# Mutating a minibinder against a Williamsia GCN5 family acetyltransferase

Target, a GCN5 family acetyltransferase from Williamsia (possibly a single domain): MTWETHPVTPDRFEDFADVINPNRRATHCWCLSHRIRLREIEELGEGSREQAMRRLTEREHPPGVVAYRDGVPVGWCNIGPRSEITRLVNSKLIRPVDDVAVWSIVCVVVRGGHRKQGVAGQVIDGAVEYARRAGAPAVEAYPVDPPGRMDTTMAFVGTRRMFAASGFEVIGETDAVASKMPRLVMRRDLT

Starting binder: MLLRLRRKKNGDEVVAEVTYHEKVGVYVVYVTYRYADGTTHSDWDEFDDLEEAIAEARFVVNQ

Predicted starting complex, target first:
């Protein structure tokens, strides 16, 4: 079993699409929710959202990583410099805890049919390595802390347990919620 | 919850909810899409002005 994780460069867009939109639904948001305002997504309409996401893959810092198991795309993690994640820059609910120029994980997706196979841990570790290679001083995530296993659409933010398994530590709480649970601030120092 | 709008079209459903976060003093629009094939998607955004939040909720459900 071979794991690989790679930034979503333009040549990997179809692999990313296989993870997050396997049915190629025209109305899919393409994980833009973190990178542009809700109104902007809505005004783009069908098809244009895909092109907007393709343009993000052309940036100096592609907007995340795709995890592969034996060459098959199975996981996605939306990560980048916090300063490039518009929803975080503008948020009053998820504010910076200090002046560290962190990279932020804002979404983790395990491809349907690949649960309980270690995909989340692999794609989070791969996202951390992407940030490390780019010189990030730390990585943050803003998960919830459910009492048990959680499997809801609002759980794309991940769980405390998932990030703790990848060496993140709780350093605070946000004022945001997901699935009616407070979202935490968890950080992994890379220095 | 200040407002909840729902629209069904062609087997798809969208719900937009406007709420106010009292501690922070910001309006939040939560959107849930339920597609005919049973899949769902959620999104949200923050607004300083109630009228902006209401306008967004109306825009989303009337697409």

Nothing here is measured: all structures and effects on binding come from a model.

## Design 1: S42A, F47I, F59H

On the binder's fourth strand, S42 grazes target T153 and F47 grazes target R37. In the helix, F59 lies against target R39, E42 and E43. Once S42A, F47I and F59H are in the sequence, predicted affinity is about unchanged, so the starting binder remains the running best.

H59 hydrogen-bonds to target E42 while binder Y33 stops doing so. A42 brushes target F156, and I47 has no lasting partner. Small gains and losses may cancel.

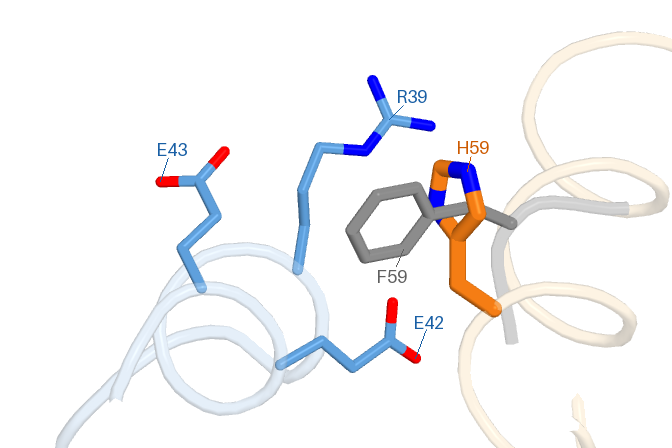
F59H near target R39, E42 and E43, with the old side chain gray, the new one orange and target residues blue. The close-ups each come from a single predicted structure, whose polar contacts are dashed; the description keeps to bonds found in a majority of the models.

## Design 2: D37S

Binder loop residue D37 forms a salt bridge with target R25. Carrying D37S, the binder is predicted to interact more strongly with the target, and this becomes the running best.

The small, neutral serine only skims target R25, and binder D45 stops packing on target R87. These contacts do not explain the gain, but the salt bridge appears dispensable.

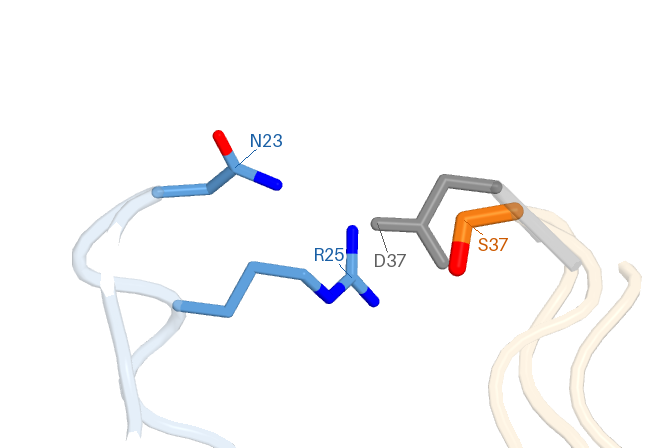
D37S with target N23 and R25.

## Design 3: T39I

Binder T39, on the fourth strand, has no consistent contact with the target. When binding is computed for T39I, the mutation hurts, and it is dropped.

Isoleucine finds no partner either, so the contacts offer no explanation. Trading a hydroxyl for hydrophobic surface may be a cost when nothing buries that surface.

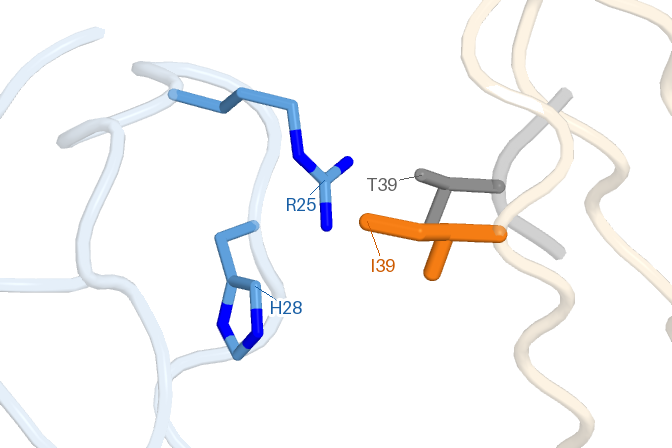
T39I with target R25 and H28.

## Design 4: F47Q, D48W, E56M

Binder F47 lightly touches target R37. D48, in the following loop, pairs with target K92, while E56 in the helix pairs with target R39 and rests on L38. With F47Q, D48W and E56M in place, predicted affinity is far lower, and the running best stands.

The binder shifts on the target. W48 and M56 still lie against target K92 and L38, but Q47 loses contact. Removing acids that face basic residues is a plausible cause, even though binder E52 takes over the salt bridge to target R39.

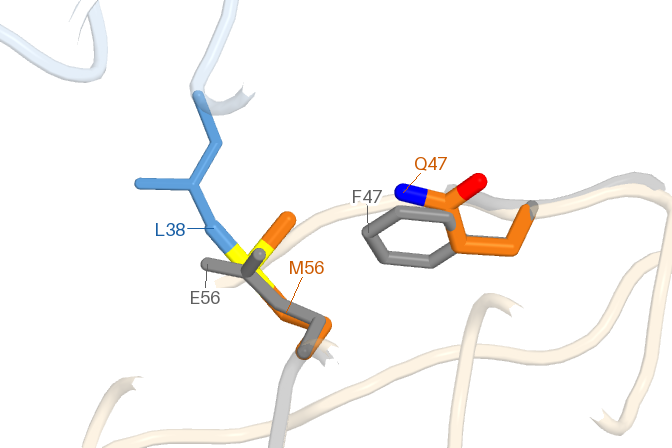
E56M and F47Q near target L38, with the old binder laid onto the new pose.

## Design 5: E46K, F59Y, V60A

Binder E46, on the fourth strand, hydrogen-bonds to target S91 and the K92 backbone, and packs against L93. In the helix, F59 covers target R39, E42 and E43, and V60 meets target L38 and E42. Carrying E46K, F59Y and V60A, the binder forms a much weaker modelled interaction than the running best, and the mutations are discarded.

The model cannot place this binder reliably, leaving no contacts to read. E46K is a suspect, since lysine cannot accept the hydrogen bonds that glutamate can and brings positive charge toward target K92.

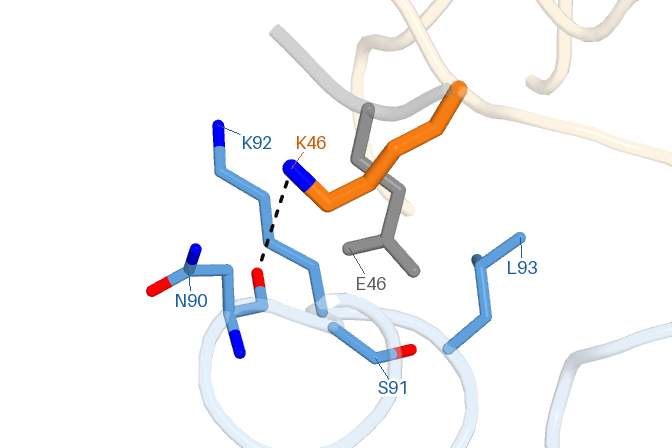
E46K with target N90, S91, K92 and L93.

## Design 6: H21N, D45E, E46T

Binder H21, on the second strand, touches target L93 and hydrogen-bonds to the backbone of target D175. D45 pairs with target R37 and contacts L38, while binder E46 holds the target's S91–L93 loop. Evaluated together, H21N, D45E and E46T badly hurt predicted binding and are not kept.

N21 preserves its hydrogen bond, and E45 pairs with target R37 and R87. T46, however, only packs on target L93. Threonine is probably too short to reproduce glutamate's hydrogen bonds, although its effect is not isolated.

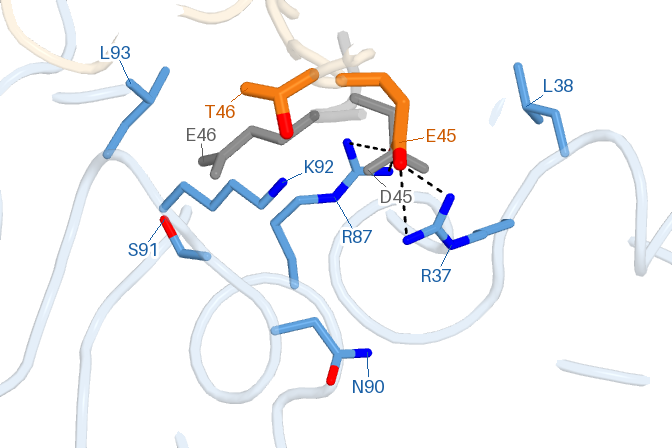
D45E and E46T with target R37, L38, R87 and N90 through L93.

## Design 7: H21N, T39I, D43F

Binder H21 contacts target L93 and D175, and T39 has no regular partner. D43, midway along the fourth strand, hydrogen-bonds to target S33, touches L38 and pairs with R87. Once H21N, T39I and D43F are introduced, predicted affinity is higher, making this the running best.

The binder settles into a different position. F43 packs against target S33 and H34, I39 now reaches target V109 and R111, and N21 keeps its hydrogen bond. The ring may favor a placement that gives isoleucine something to cover, which would explain why T39I fared differently alone. Credit belongs to the set.

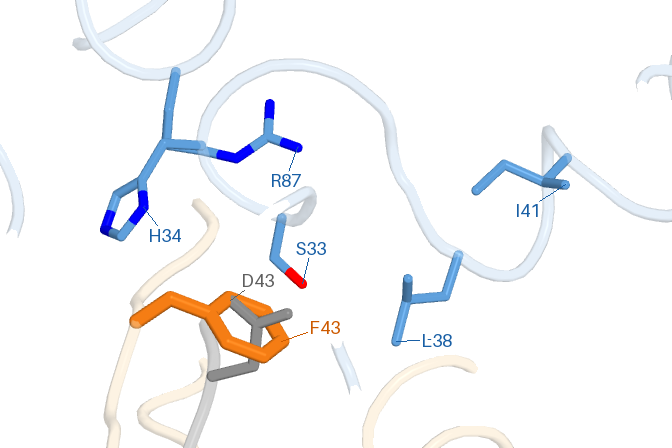
D43F with target S33, H34, L38, I41 and R87.

## Design 8: K23R

Binder loop residue K23 lies against target D175 and forms a salt bridge with it. Carrying K23R, the binder roughly matches the running best in predicted strength, so lysine stays.

Arginine keeps the salt bridge, suggesting that either long, positive side chain serves here. New contacts elsewhere, including binder Y30 on target V177, bring no clear benefit.

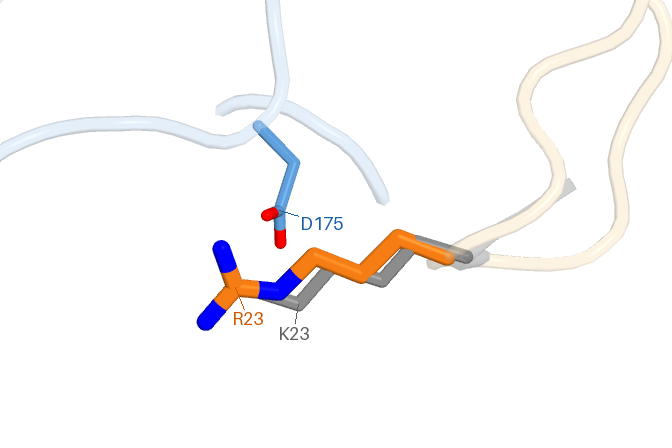
K23R with target D175.

## Design 9: N10D, H41L, S42E

Binder loop residue N10 hydrogen-bonds to target R25 through its backbone. On the fourth strand, H41 rests on target C29 and C31, and S42 grazes target H34 and F156. In the model, N10D, H41L and S42E together help binding, and this becomes the running best.

D10 keeps the backbone bond. L41 packs on target I20 and C29, while E42 lies along target F156 and hydrogen-bonds to S179. Binder F43 also gains target C29 and C31. Leucine likely suits this nonpolar patch, and glutamate reaches farther than serine, but their contributions cannot be separated.

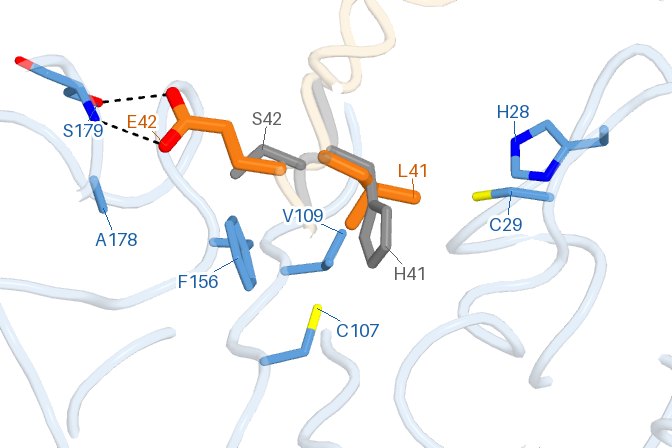
H41L and S42E with target H28, C29, C107, V109, F156, A178 and S179.

## Design 10: A36V

Binder A36 sits in a loop, just brushing target N23 and R25. With A36V in the sequence, predicted affinity is essentially unchanged, and alanine is retained.

Valine makes the same glancing contacts. Its extra methyl groups probably have little to pack against at this polar rim.

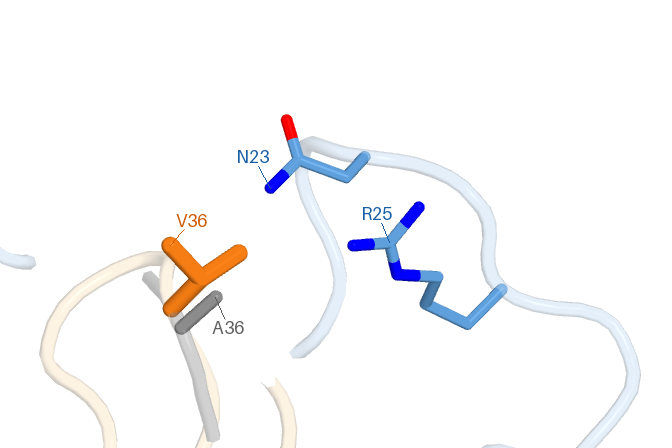
A36V with target N23 and R25.

## Design 11: Y33F, I39V, T40V

Binder Y33, on the third strand, packs on target C29. On the fourth, I39 meets target V109, and T40 skims target M154 and F156. Carrying Y33F, I39V and T40V, the binder is expected to bind about as well as the running best, which stays in place.

F33 keeps target C29, V39 touches target I20 and V109, and V40 remains marginal. Binder Y35 and F43 lose some cysteine packing without evident cost. The tyrosine hydroxyl and isoleucine's extra carbon seem unnecessary.

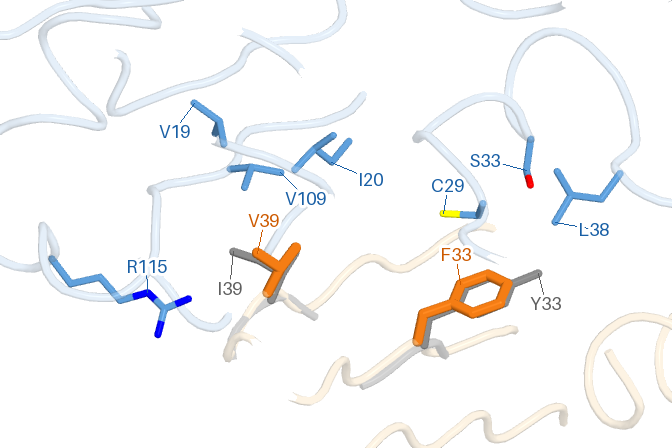
I39V and Y33F with target V19, I20, C29, S33, L38, V109 and R115.

## Design 12: F43L

Binder F43 spreads across target C29, C31, S33 and H34. Binding is computed for F43L, which hurts it severely, so phenylalanine stays.

L43 touches only target S33 and L38. Its neighbors suffer too: binder Y35 loses target C29, L41 loses target I20, and W44 loses target H34. Hydrophobicity alone appears insufficient, and the broad, flat ring probably seats this whole stretch of the binder.

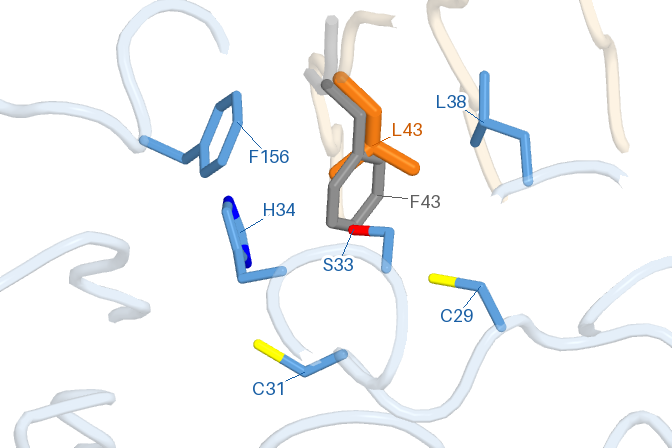
F43L with target C29, C31, S33, H34, L38 and F156.

## Design 13: G38Y, E42V, D45W

Along the binder's fourth strand, the G38 backbone hydrogen-bonds to target R115, E42 contacts target F156 and S179, and D45 pairs with target R37 and R87. Once G38Y, E42V and D45W are added, predicted affinity is far lower, and none is carried forward.

Y38 keeps the backbone bond, V42 retains only target F156, and W45 lies on target S33, R37 and R87. The added packing apparently cannot replace the lost salt bridges and hydrogen bond. Giving up glycine may also strain the backbone.

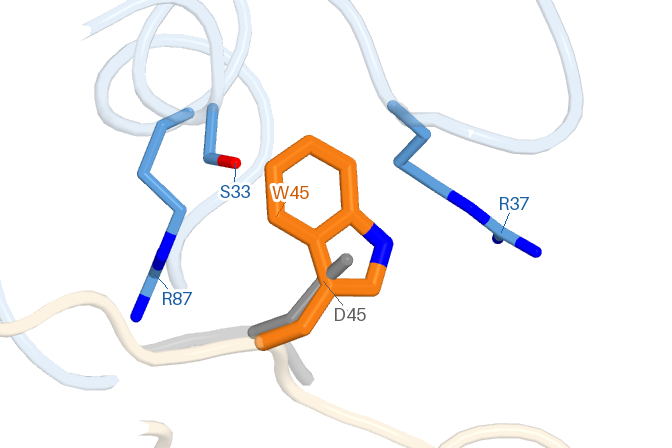
D45W with target S33, R37 and R87.

## Design 14: Y35H, G38Q, F47L

Binder Y35, on the third strand, packs on target H28 and C29 and hydrogen-bonds to the C29 backbone. G38 bonds to target R115, and F47 rests on target R37. Carrying Y35H, G38Q and F47L, the binder has a far weaker predicted interaction than the running best and is set aside.

H35 merely grazes target R25, Q38 loses the hydrogen bond, and L47 loses contact. Binder I39 and L41 also leave target V109 and I20. Histidine probably lacks tyrosine's reach, though any of these mutations could contribute.

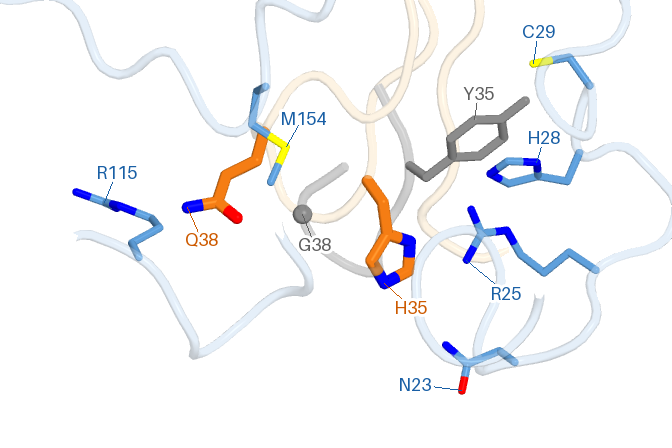
Y35H and G38Q with target N23, R25, H28, C29, R115 and M154.

## Design 15: T40V

Binder T40, on the fourth strand, makes slight contact with target M154 and F156. Evaluated alone, T40V neither helps nor hurts predicted binding appreciably, and threonine remains.

Valine, similar in shape but nonpolar, packs on target F156. That contact is presumably too modest to matter.

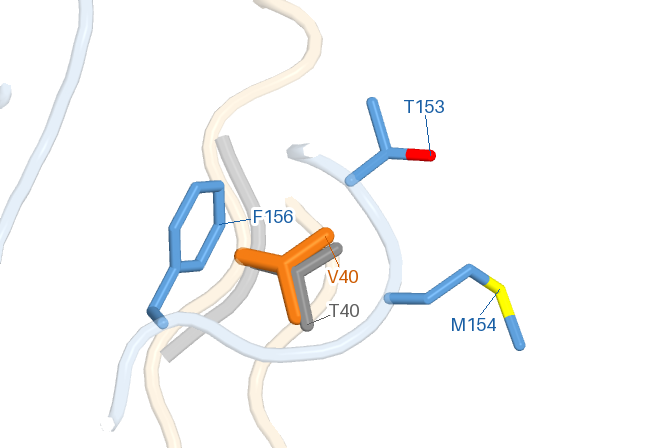
T40V with target T153, M154 and F156.

## Design 16: D12W, V24W, E42N

Binder D12, on the second strand, pairs with target R25. Loop residue V24 nestles against target K92, L93 and D175, and binder E42 reaches target F156 and S179. With D12W, V24W and E42N present, predicted affinity drops sharply, leaving the running best unchanged.

W12 trades the salt bridge for packing on target H28. W24 gains target R95 and a hydrogen bond to D175 but leaves L93, and N42 hardly reaches the target. Binder Y35 loses target C29. Bulky rings may displace the binder, while lost polar contacts could add to the cost.

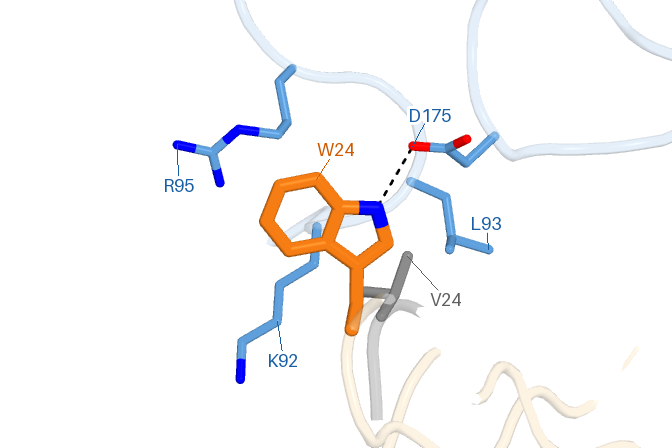
V24W with target K92, L93, R95 and D175.

## Design 17: K23H, F43L, D45Y

Binder K23 pairs with target D175, F43 covers target C29, C31, S33 and H34, and D45 pairs with target R37 and R87. Carrying K23H, F43L and D45Y, the binder is modelled as binding far more weakly than the running best, so the mutations are dropped.

H23 scarcely reaches target D175, L43 misses the target cysteines, and Y45 hydrogen-bonds to target S33 but forms no salt bridge. F43L was very costly alone and could account for this result, so the other mutations cannot be judged.

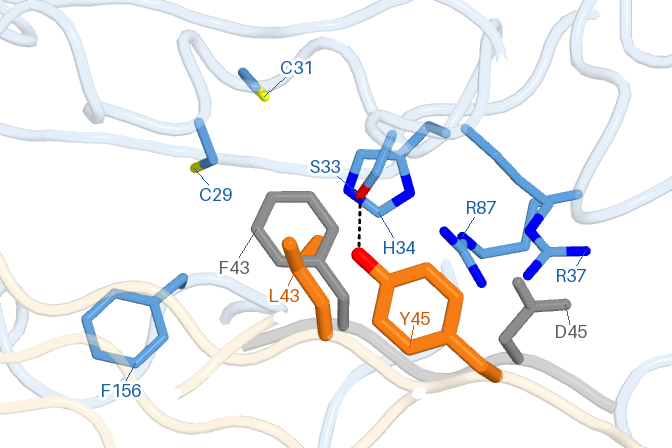
F43L and D45Y with target C29, C31, S33, H34, R37, R87 and F156.

## The overall best

Design 9 is the best, carrying N10D, H21N, D37S, T39I, H41L, S42E and D43F. Its predicted binding is far better than that of the starting binder, and its interface is modelled with confidence.

Final binder: MLLRLRRKKDGDEVVAEVTYNEKVGVYVVYVTYRYASGITLEFWDEFDDLEEAIAEARFVVNQ

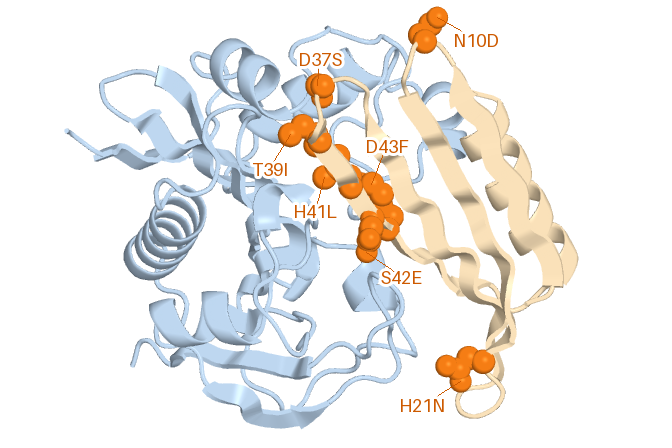
The final complex, with the target pale blue, the binder pale orange and side chains that differ from the start as orange spheres.

## What the predictions favor

The binder's fourth strand carries much of the interface. The clearest preference is for phenylalanine at binder position 43, over target C29, C31, S33 and H34. Nearby, the favored design places aliphatic side chains at 39 and 41 against target V109, I20 and C29, with binder Y35 reaching target H28 and C29. Binder W44, never mutated, packs among target H34, R87, L88 and I94.

Around this core, the predictions favor complementary polar groups, although the evidence comes mostly from combined mutations. Binder E42 reaches target S179, and E46 hydrogen-bonds to the target's S91–K92 loop. Acids at binder 12, 45, 48 and 56 meet target R25, R37 and R87, K92, and R39, respectively. Lysine or arginine at binder 23 meets target D175, and valines at binder 24, 26 and 28 cover target L93.

The predictions argue against leucine at binder 43 and, less directly, against replacing G38 or E46 or exchanging paired acids for bulky aromatics. Valine at binder 36 or 40 adds nothing evident. Not every salt bridge is worth keeping, either: serine is favored over aspartate at binder 37.